# Mutating a minibinder against an Enterobacteriaceae restriction endonuclease

The target is a restriction endonuclease from Enterobacteriaceae.

Target sequence: MLERIKTLPGFPQKISYLRKIDPFVFEELLLHAFEDAGFKITRNAKYTGDGGIDGRFSIDGRKFLIQAKRYSSWVSTAHIQQLDALAKKDNSFAVFCHTGKTRKQTLEAYKAHKRVMIISGEALISLVEGDTRLASRLRTFAGQ

Starting minibinder: SKEEQLEAIDLLKDYYLDKAFQGMEEMLEQGGPENADEIRRFFFGLMDRIFDEFEAMADEVEKQQ

Modelled complex:
């Protein structure tokens, strides 16, 4: 799968490919990408988890929830809102990784839910392909 | 075709929104916490404009017979 993504000619083909894969495969691909970036990930039991959290980790004593959602179309703003509420309740931050398309309400949800860091588009492809800037991005996000 | 034009517009919109997000992240890293609100306001304003411009293009394509 990862080698297939790397062989595609550009962003349009890569994001289209990710939009069509099995949702559970997408979730595991993202958790593996976090582990490859050097994070120790505690995986949630997907079949018994509430809120759809796929994993957890800490950086510099700050807790992060991970949720990876494979969309073929529009992002669910309800998913972003629910994740923000869960992070607030857990006194943590969250990373929301998704393949979805943006509407105006999606952009408003990004603005409104400040505990939720969004990884999508080119940043998502870079993460999957082994981008090493994830720790720097997380520290910047949590320090704001 | 109309479908191909709409798909191309949507892909370009996603691309430019993503570049705006990347620019915001880089500026937040460089600018420190005291400038964070100004940086976010600027880049979310840019993202709003990007969205509106590409939606206008899509609307124009939708009107074609």
């Amino acid at each position: 799968m990862l080698e297939r993504i790397k062989t595609l000619p550009g962003f349009p083909q890569k994001i289209s490919y990710l939009r069509k894969i099995d949702p559970f495969v997408f979730e595991e691909l993202l958790l593996h990408a976090f582990e490859d970036a050097g994070f120790k990930i505690t995986r949630n039991a997907k079949y018994t988890g509430d809120g759809g959290i796929d994993g957890r980790f800490s950086i510099d004593g700050r807790k992060f929830l991970i949720q990876a959602k494979r969309y073929s179309s529009w992002v669910s703003t309800a998913h972003i809102q629910q994740l923000d509420a869960l992070a607030k309740k857990d006194n943590s931050f969250a990373v929301f990784c998704h393949t979805g398309k943006t509407r105006k309400q999606t952009l408003e949800a990004y603005k409104a839910h400040k505990r939720v860091m969004i990884i999508s588009g080119e940043a998502l492809i870079s993460l999957v392909e082994g981008d090493t800037r994830l720790a720097s991005r997380l520290r910047t996000f949590a320090g704001q | 075709s109309k479908e191909e034009q709409l798909e191309a517009i949507d892909l370009l919109k996603d691309y430019y929104l993503d570049k705006a997000f990347q620019g915001m992240e880089e500026m937040l890293e460089q600018g420190g916490p005291e400038n964070a609100d100004e940086i976010r306001r600027f880049f979310f304003g840019l993202m709003d404009r990007i969205f509106d411009e590409f939606e206008a293009m899509a609307d124009e394509v939708e009107k074609q017979q």

All structures and binding effects described here are computed predictions, not measurements.

## F44Y

F44Y scores about the same as the starting design. The phenylalanine in the binder's second helix rests against target Y110 and K111, while tyrosine keeps only K111. Its added hydroxyl brings no apparent benefit, and the mutation is dropped.

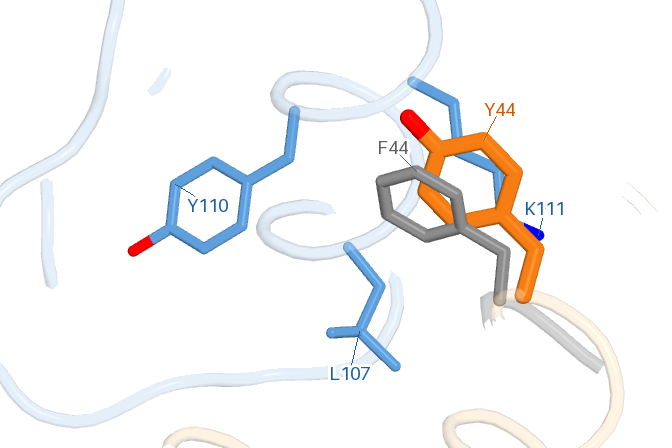
F44Y beside target L107, Y110 and K111, with the old side chain gray, the new one orange and target residues blue. These views use one predicted model apiece and draw its polar contacts as dashes; the text goes by what most predictions agree on, which may be fewer bonds.

## E29P

Predicted binding is essentially unchanged by E29P. This first-helix position trades a salt bridge to target R133 and a hydrogen bond to S136 for packing against T140. Gains elsewhere may offset the loss, but the starting design stays.

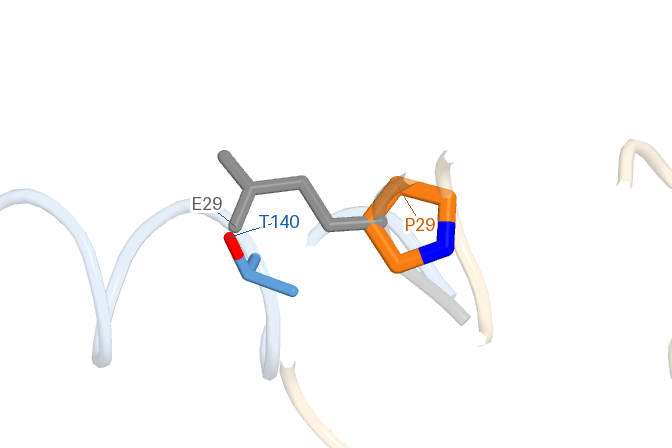
E29P near target T140, with the old binder laid onto the new pose.

## D52N

D52N also leaves the score about level and is not kept. The neutral amide only grazes target K104, where aspartate forms a salt bridge, so that charge pair seems dispensable.

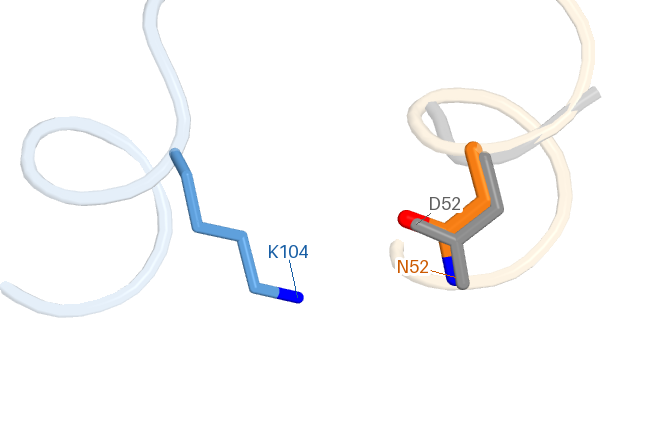
D52N and target K104.

## F44L

F44L is predicted to diminish binding, and the candidate has no reliable pose. Since tyrosine is tolerated here, the patch at target Y110 and K111 may prefer a broad aromatic ring to leucine.

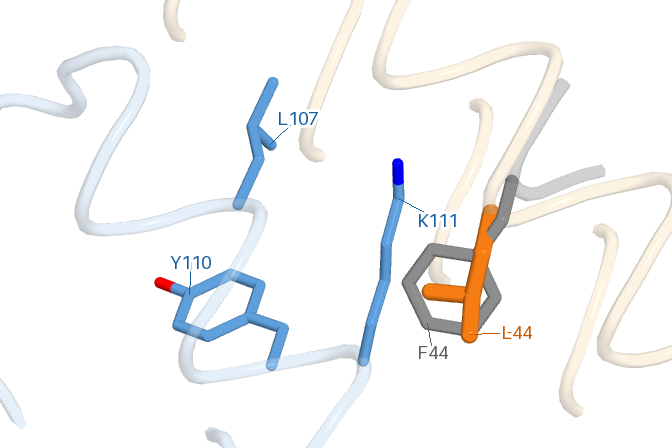
F44L with target L107, Y110 and K111.

## L11F and E26D

Together, L11F and E26D are superior by the score and become the best design so far. In the first helix, leucine barely reaches target P12 and R19, whereas the larger phenylalanine packs against the target's own F11 and P12. D26 pairs with target R133, where glutamate had no lasting partner. Either change could explain the gain.

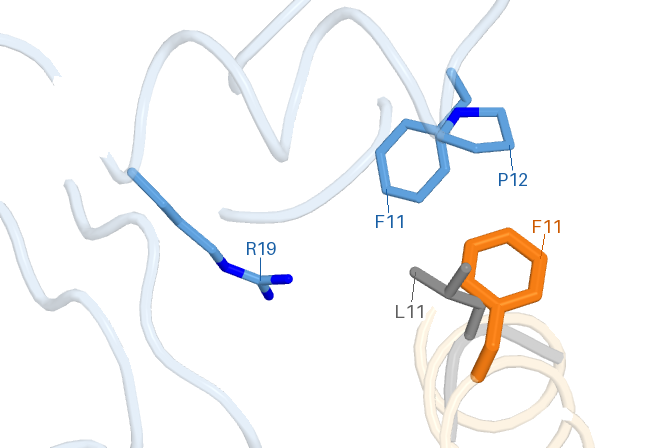
Binder L11F with target F11, P12 and R19.

## E29R and P33F

The combination of E29R and P33F is inferior by the score. Arginine replaces a salt bridge to target R133 with a like charge nearby, while F33, in the second helix, settles against target G143. Since proline was tolerated at 29, repulsion is a likelier culprit than the missing bridge, though P33F may contribute.

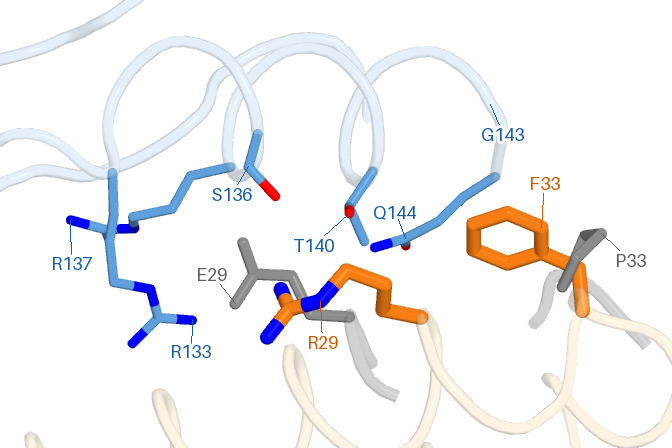
E29R and P33F with target R133, S136, R137, T140, G143 and Q144.

## K19E and F21E

K19E with F21E is predicted to diminish binding sharply, leaving no trustworthy pose. Binder F21 lies against target Y110 and I118, a greasy surface ill suited to a carboxylate. Position 19 also turns negative near target E122, so both mutations are suspect.

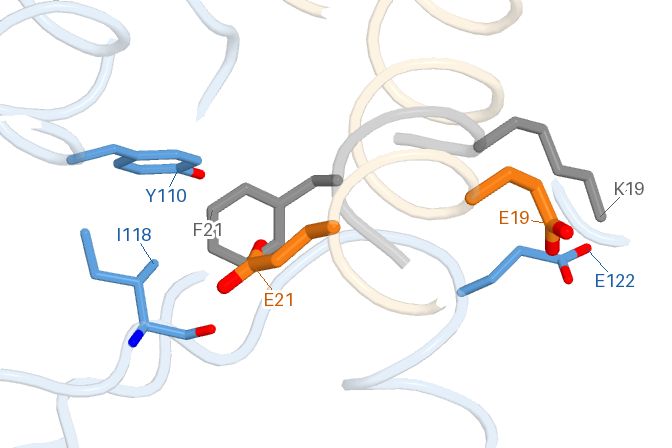
F21E and K19E with target Y110, I118 and E122.

## K13E, E25I and R40A

A candidate carrying K13E, E25I and R40A is far inferior by the score, and its placement is uncertain. Beforehand, K13 has no steady partner, E25 brushes target R137, and R40 skims target Y110, K111 and K114. Such light contacts do not explain the drop.

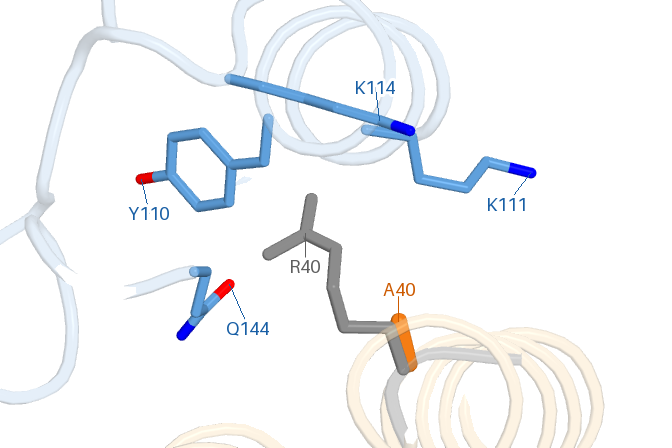
R40A, laid onto the earlier design's pose, with target Y110, K111, K114 and Q144.

## D18S

D18S is predicted to boost binding and is carried forward. Serine, midway along the first helix, preserves the contact with target G121 and the hydrogen bond to the backbone of E122. A small neutral group probably sits more comfortably than aspartate beside this acidic loop. Binder K13 and D14 also pick up hydrogen bonds to the backbone of target T102.

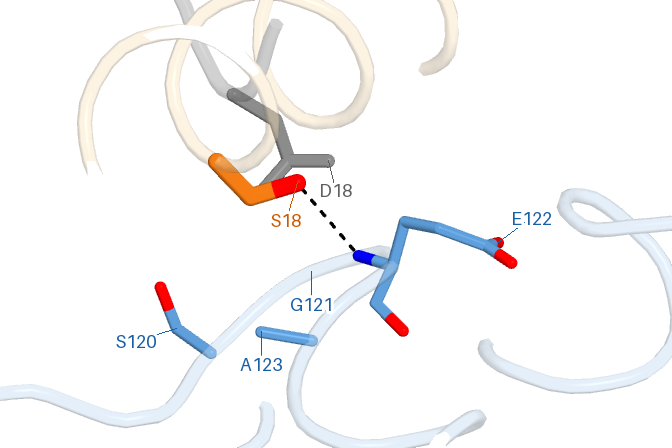
D18S with target S120, G121, E122 and A123.

## F11K, Y15M and F44Y

By the score, F11K, Y15M and F44Y together are far inferior to the best design so far. K11 still touches target P12 and I15 and adds a hydrogen bond to S16, but loses the target's F11. M15 keeps tyrosine's partners, target F11 and E122, and Y44 stays on target K111. F44Y was neutral earlier, which suggests the cost lies in removing one or both rings from the hydrophobic patch around target F11.

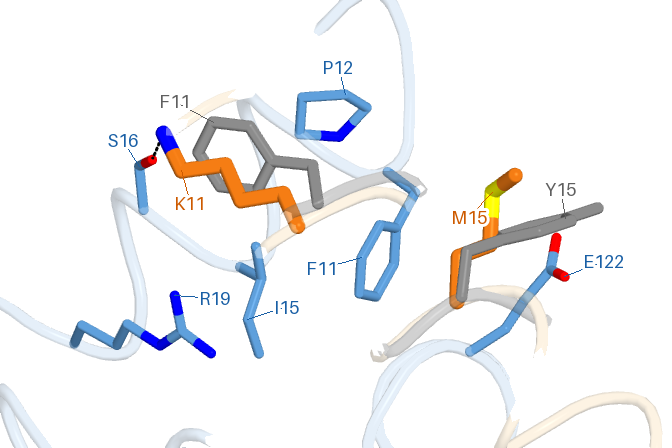
Binder F11K and Y15M with target F11, P12, I15, S16, R19 and E122.

## D14E

D14E proves superior by the score and joins the design. Glutamate retains the hydrogen bonds to target T102, backbone included, and its extra methylene apparently lets it pack against target F11, K101 and T102. It gives up the salt bridge to target R19, which binder D10 takes over.

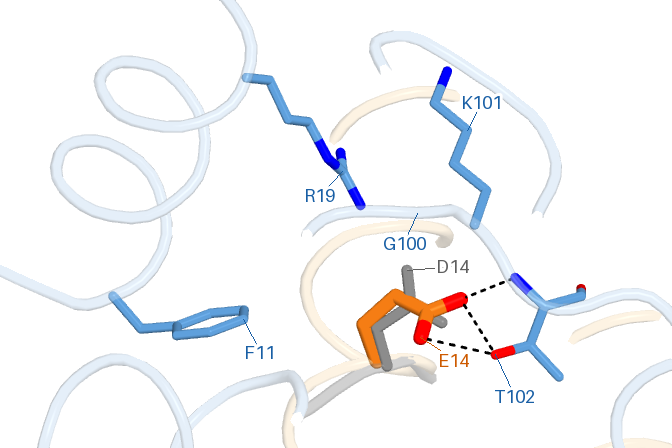
D14E with target F11, R19, G100, K101 and T102.

## L28E and E29D

Predicted binding diminishes with L28E and E29D. Position 28 makes only glancing contact with target T140 before and after. The shorter D29 hydrogen-bonds to T140 but no longer pairs with target R133. Proline lost that bridge without penalty in the starting design, so the new charge at 28 may share the blame.

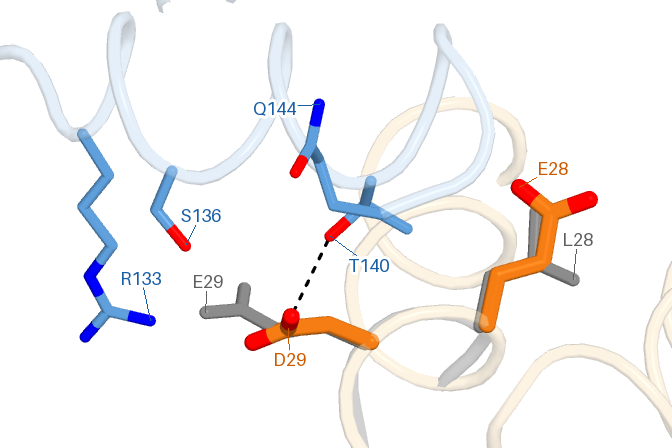
E29D and L28E with target R133, S136, T140 and Q144.

## E14R and M47Y

E14R plus M47Y is far inferior by the score, with no dependable pose. Arginine would replace the glutamate bonded to target T102 and bring positive charge near K101 and R19. Tyrosine adds bulk in the second helix, where methionine just reaches target L107. Their effects cannot be separated.

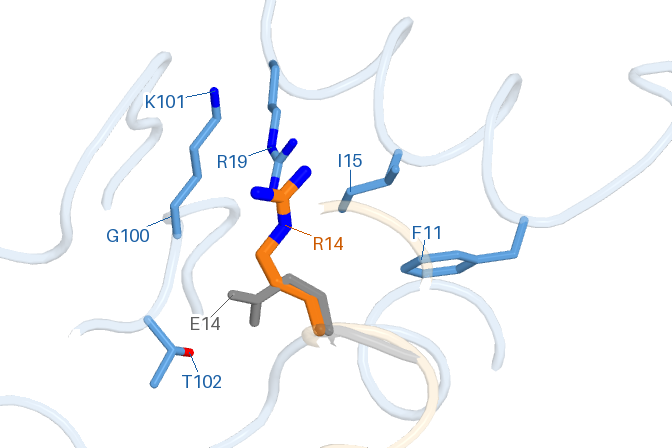
E14R, laid onto the earlier design's pose, with target F11, I15, R19, G100, K101 and T102.

## D48H

On its own, D48H is predicted to diminish binding greatly. Aspartate in the second helix bridges target K104 and K111, despite lying near acidic E108. With histidine the binder shifts, and H48 ends up against target G51. Losing the charge pairs may unmoor this helix.

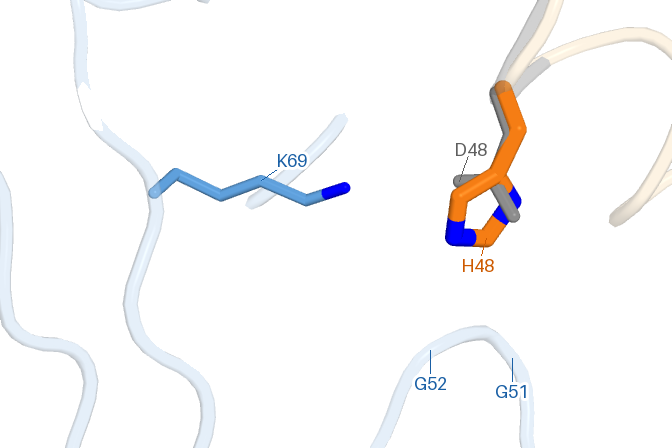
D48H with target G51, G52 and K69, the old binder laid onto the new pose.

## Q22F

Q22F comes out inferior by the score. Glutamine touches target A123, and phenylalanine extends that contact to I119 and R137. However, neighboring binder F21 loses target Y110, so the bulky ring may displace more useful packing.

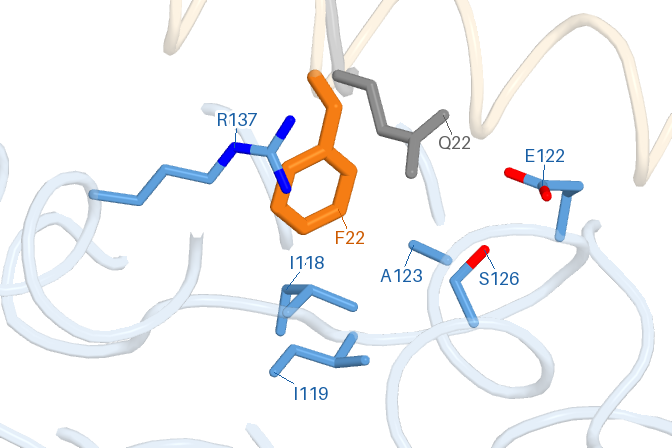
Q22F with target I118, I119, E122, A123, S126 and R137.

## Y15F and F51V

Y15F and F51V are predicted to boost binding, giving a new best design so far. F15 holds target F11 and E122 without the hydroxyl. In the second helix, the smaller V51 lets go of target T102 but keeps R103, K104 and L107. The binder may seat differently: M47 now packs against target L107, and K19 and E25 pair with target E122 and R137, although D26 loses its salt bridges. Neither mutation can be credited alone.

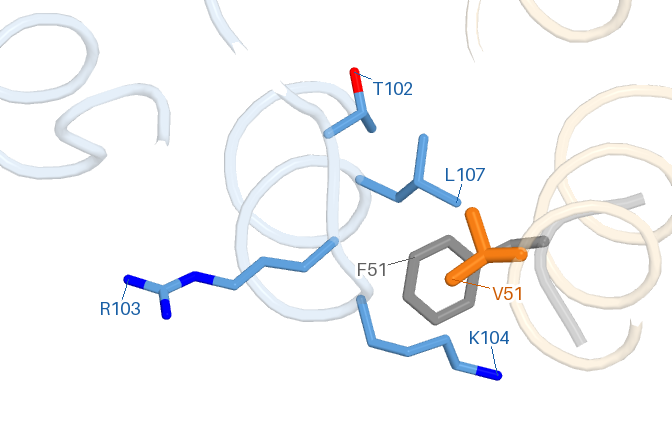
F51V with target T102, R103, K104 and L107.

## F21M, M27A and D48H

The trio F21M, M27A and D48H is superior by the score and is kept. Methionine maintains the packing on target Y110, and position 27 has no steady target contact either way. H48 gives up the bridge to target K111, but lies against K104, L107 and E108, hydrogen-bonding to E108 where aspartate faced a like charge. Given its earlier result alone, histidine seems to depend on the surrounding changes, perhaps the smaller V51 one turn away.

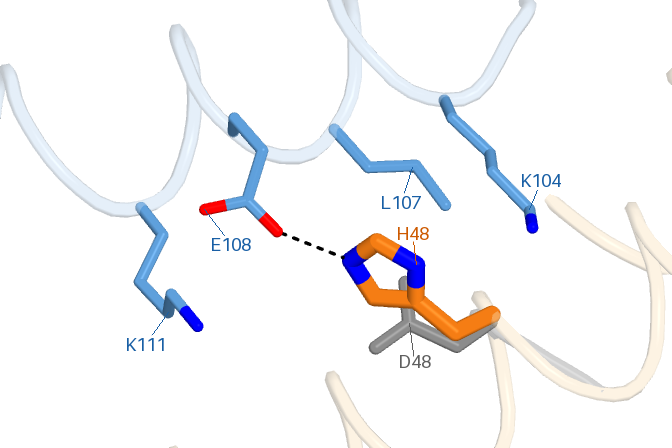
D48H with target K104, L107, E108 and K111.

## E55Q

E55Q is predicted to diminish binding severely, and no convincing pose emerges. This second-helix glutamate only grazes target R103 and K104. Longer-range attraction to them may matter, but direct contacts do not account for the loss.

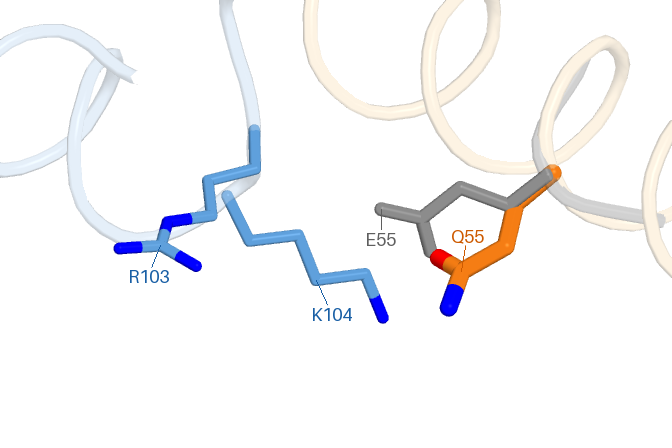
E55Q, laid onto the earlier design's pose, with target R103 and K104.

## The final design

The best design overall carries L11F, D14E, Y15F, D18S, F21M, E26D, M27A, D48H and F51V. It is far superior to the start by the score, and its interface is confidently predicted.

Final sequence: SKEEQLEAIDFLKEFYLSKAMQGMEDALEQGGPENADEIRRFFFGLMHRIVDEFEAMADEVEKQQ

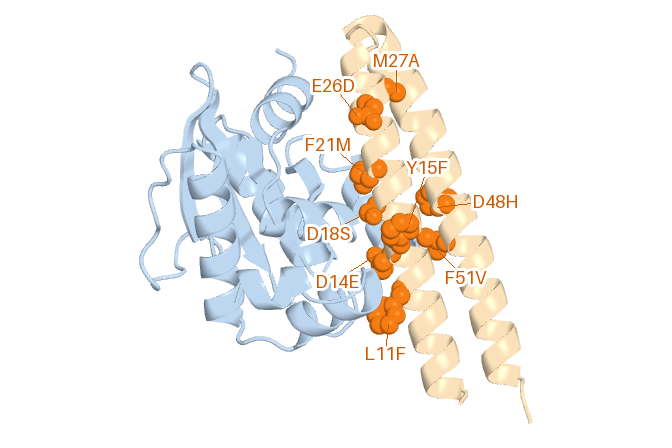
The final complex, with the target pale blue, the binder pale orange and side chains that differ from the start as orange spheres.

## What this target wants

On the binder's first helix, the predictions favor aromatic rings at 11 and 15 for the patch around target F11, glutamate at 14 for target T102, and a small polar residue at 18 against the G121–E122 loop. Position 21 suits a hydrophobic side chain facing target Y110. Acids at 10, 25, 26 and 29 complement target R19, R137 and R133, while lysine at 19 meets target E122.

On the second helix, they favor an aromatic ring at 44, methionine and valine at 47 and 51 against target L107, and glutamate at 55. Histidine at 48 is favored only alongside the later mutations.

The predictions discourage leucine at 44, phenylalanine at 22 and glutamine at 55. Less certainly, because these changes came in combinations, they argue against charges on the hydrophobic positions 11 and 21, and against arginine at 14 or 29, where the target is already positive.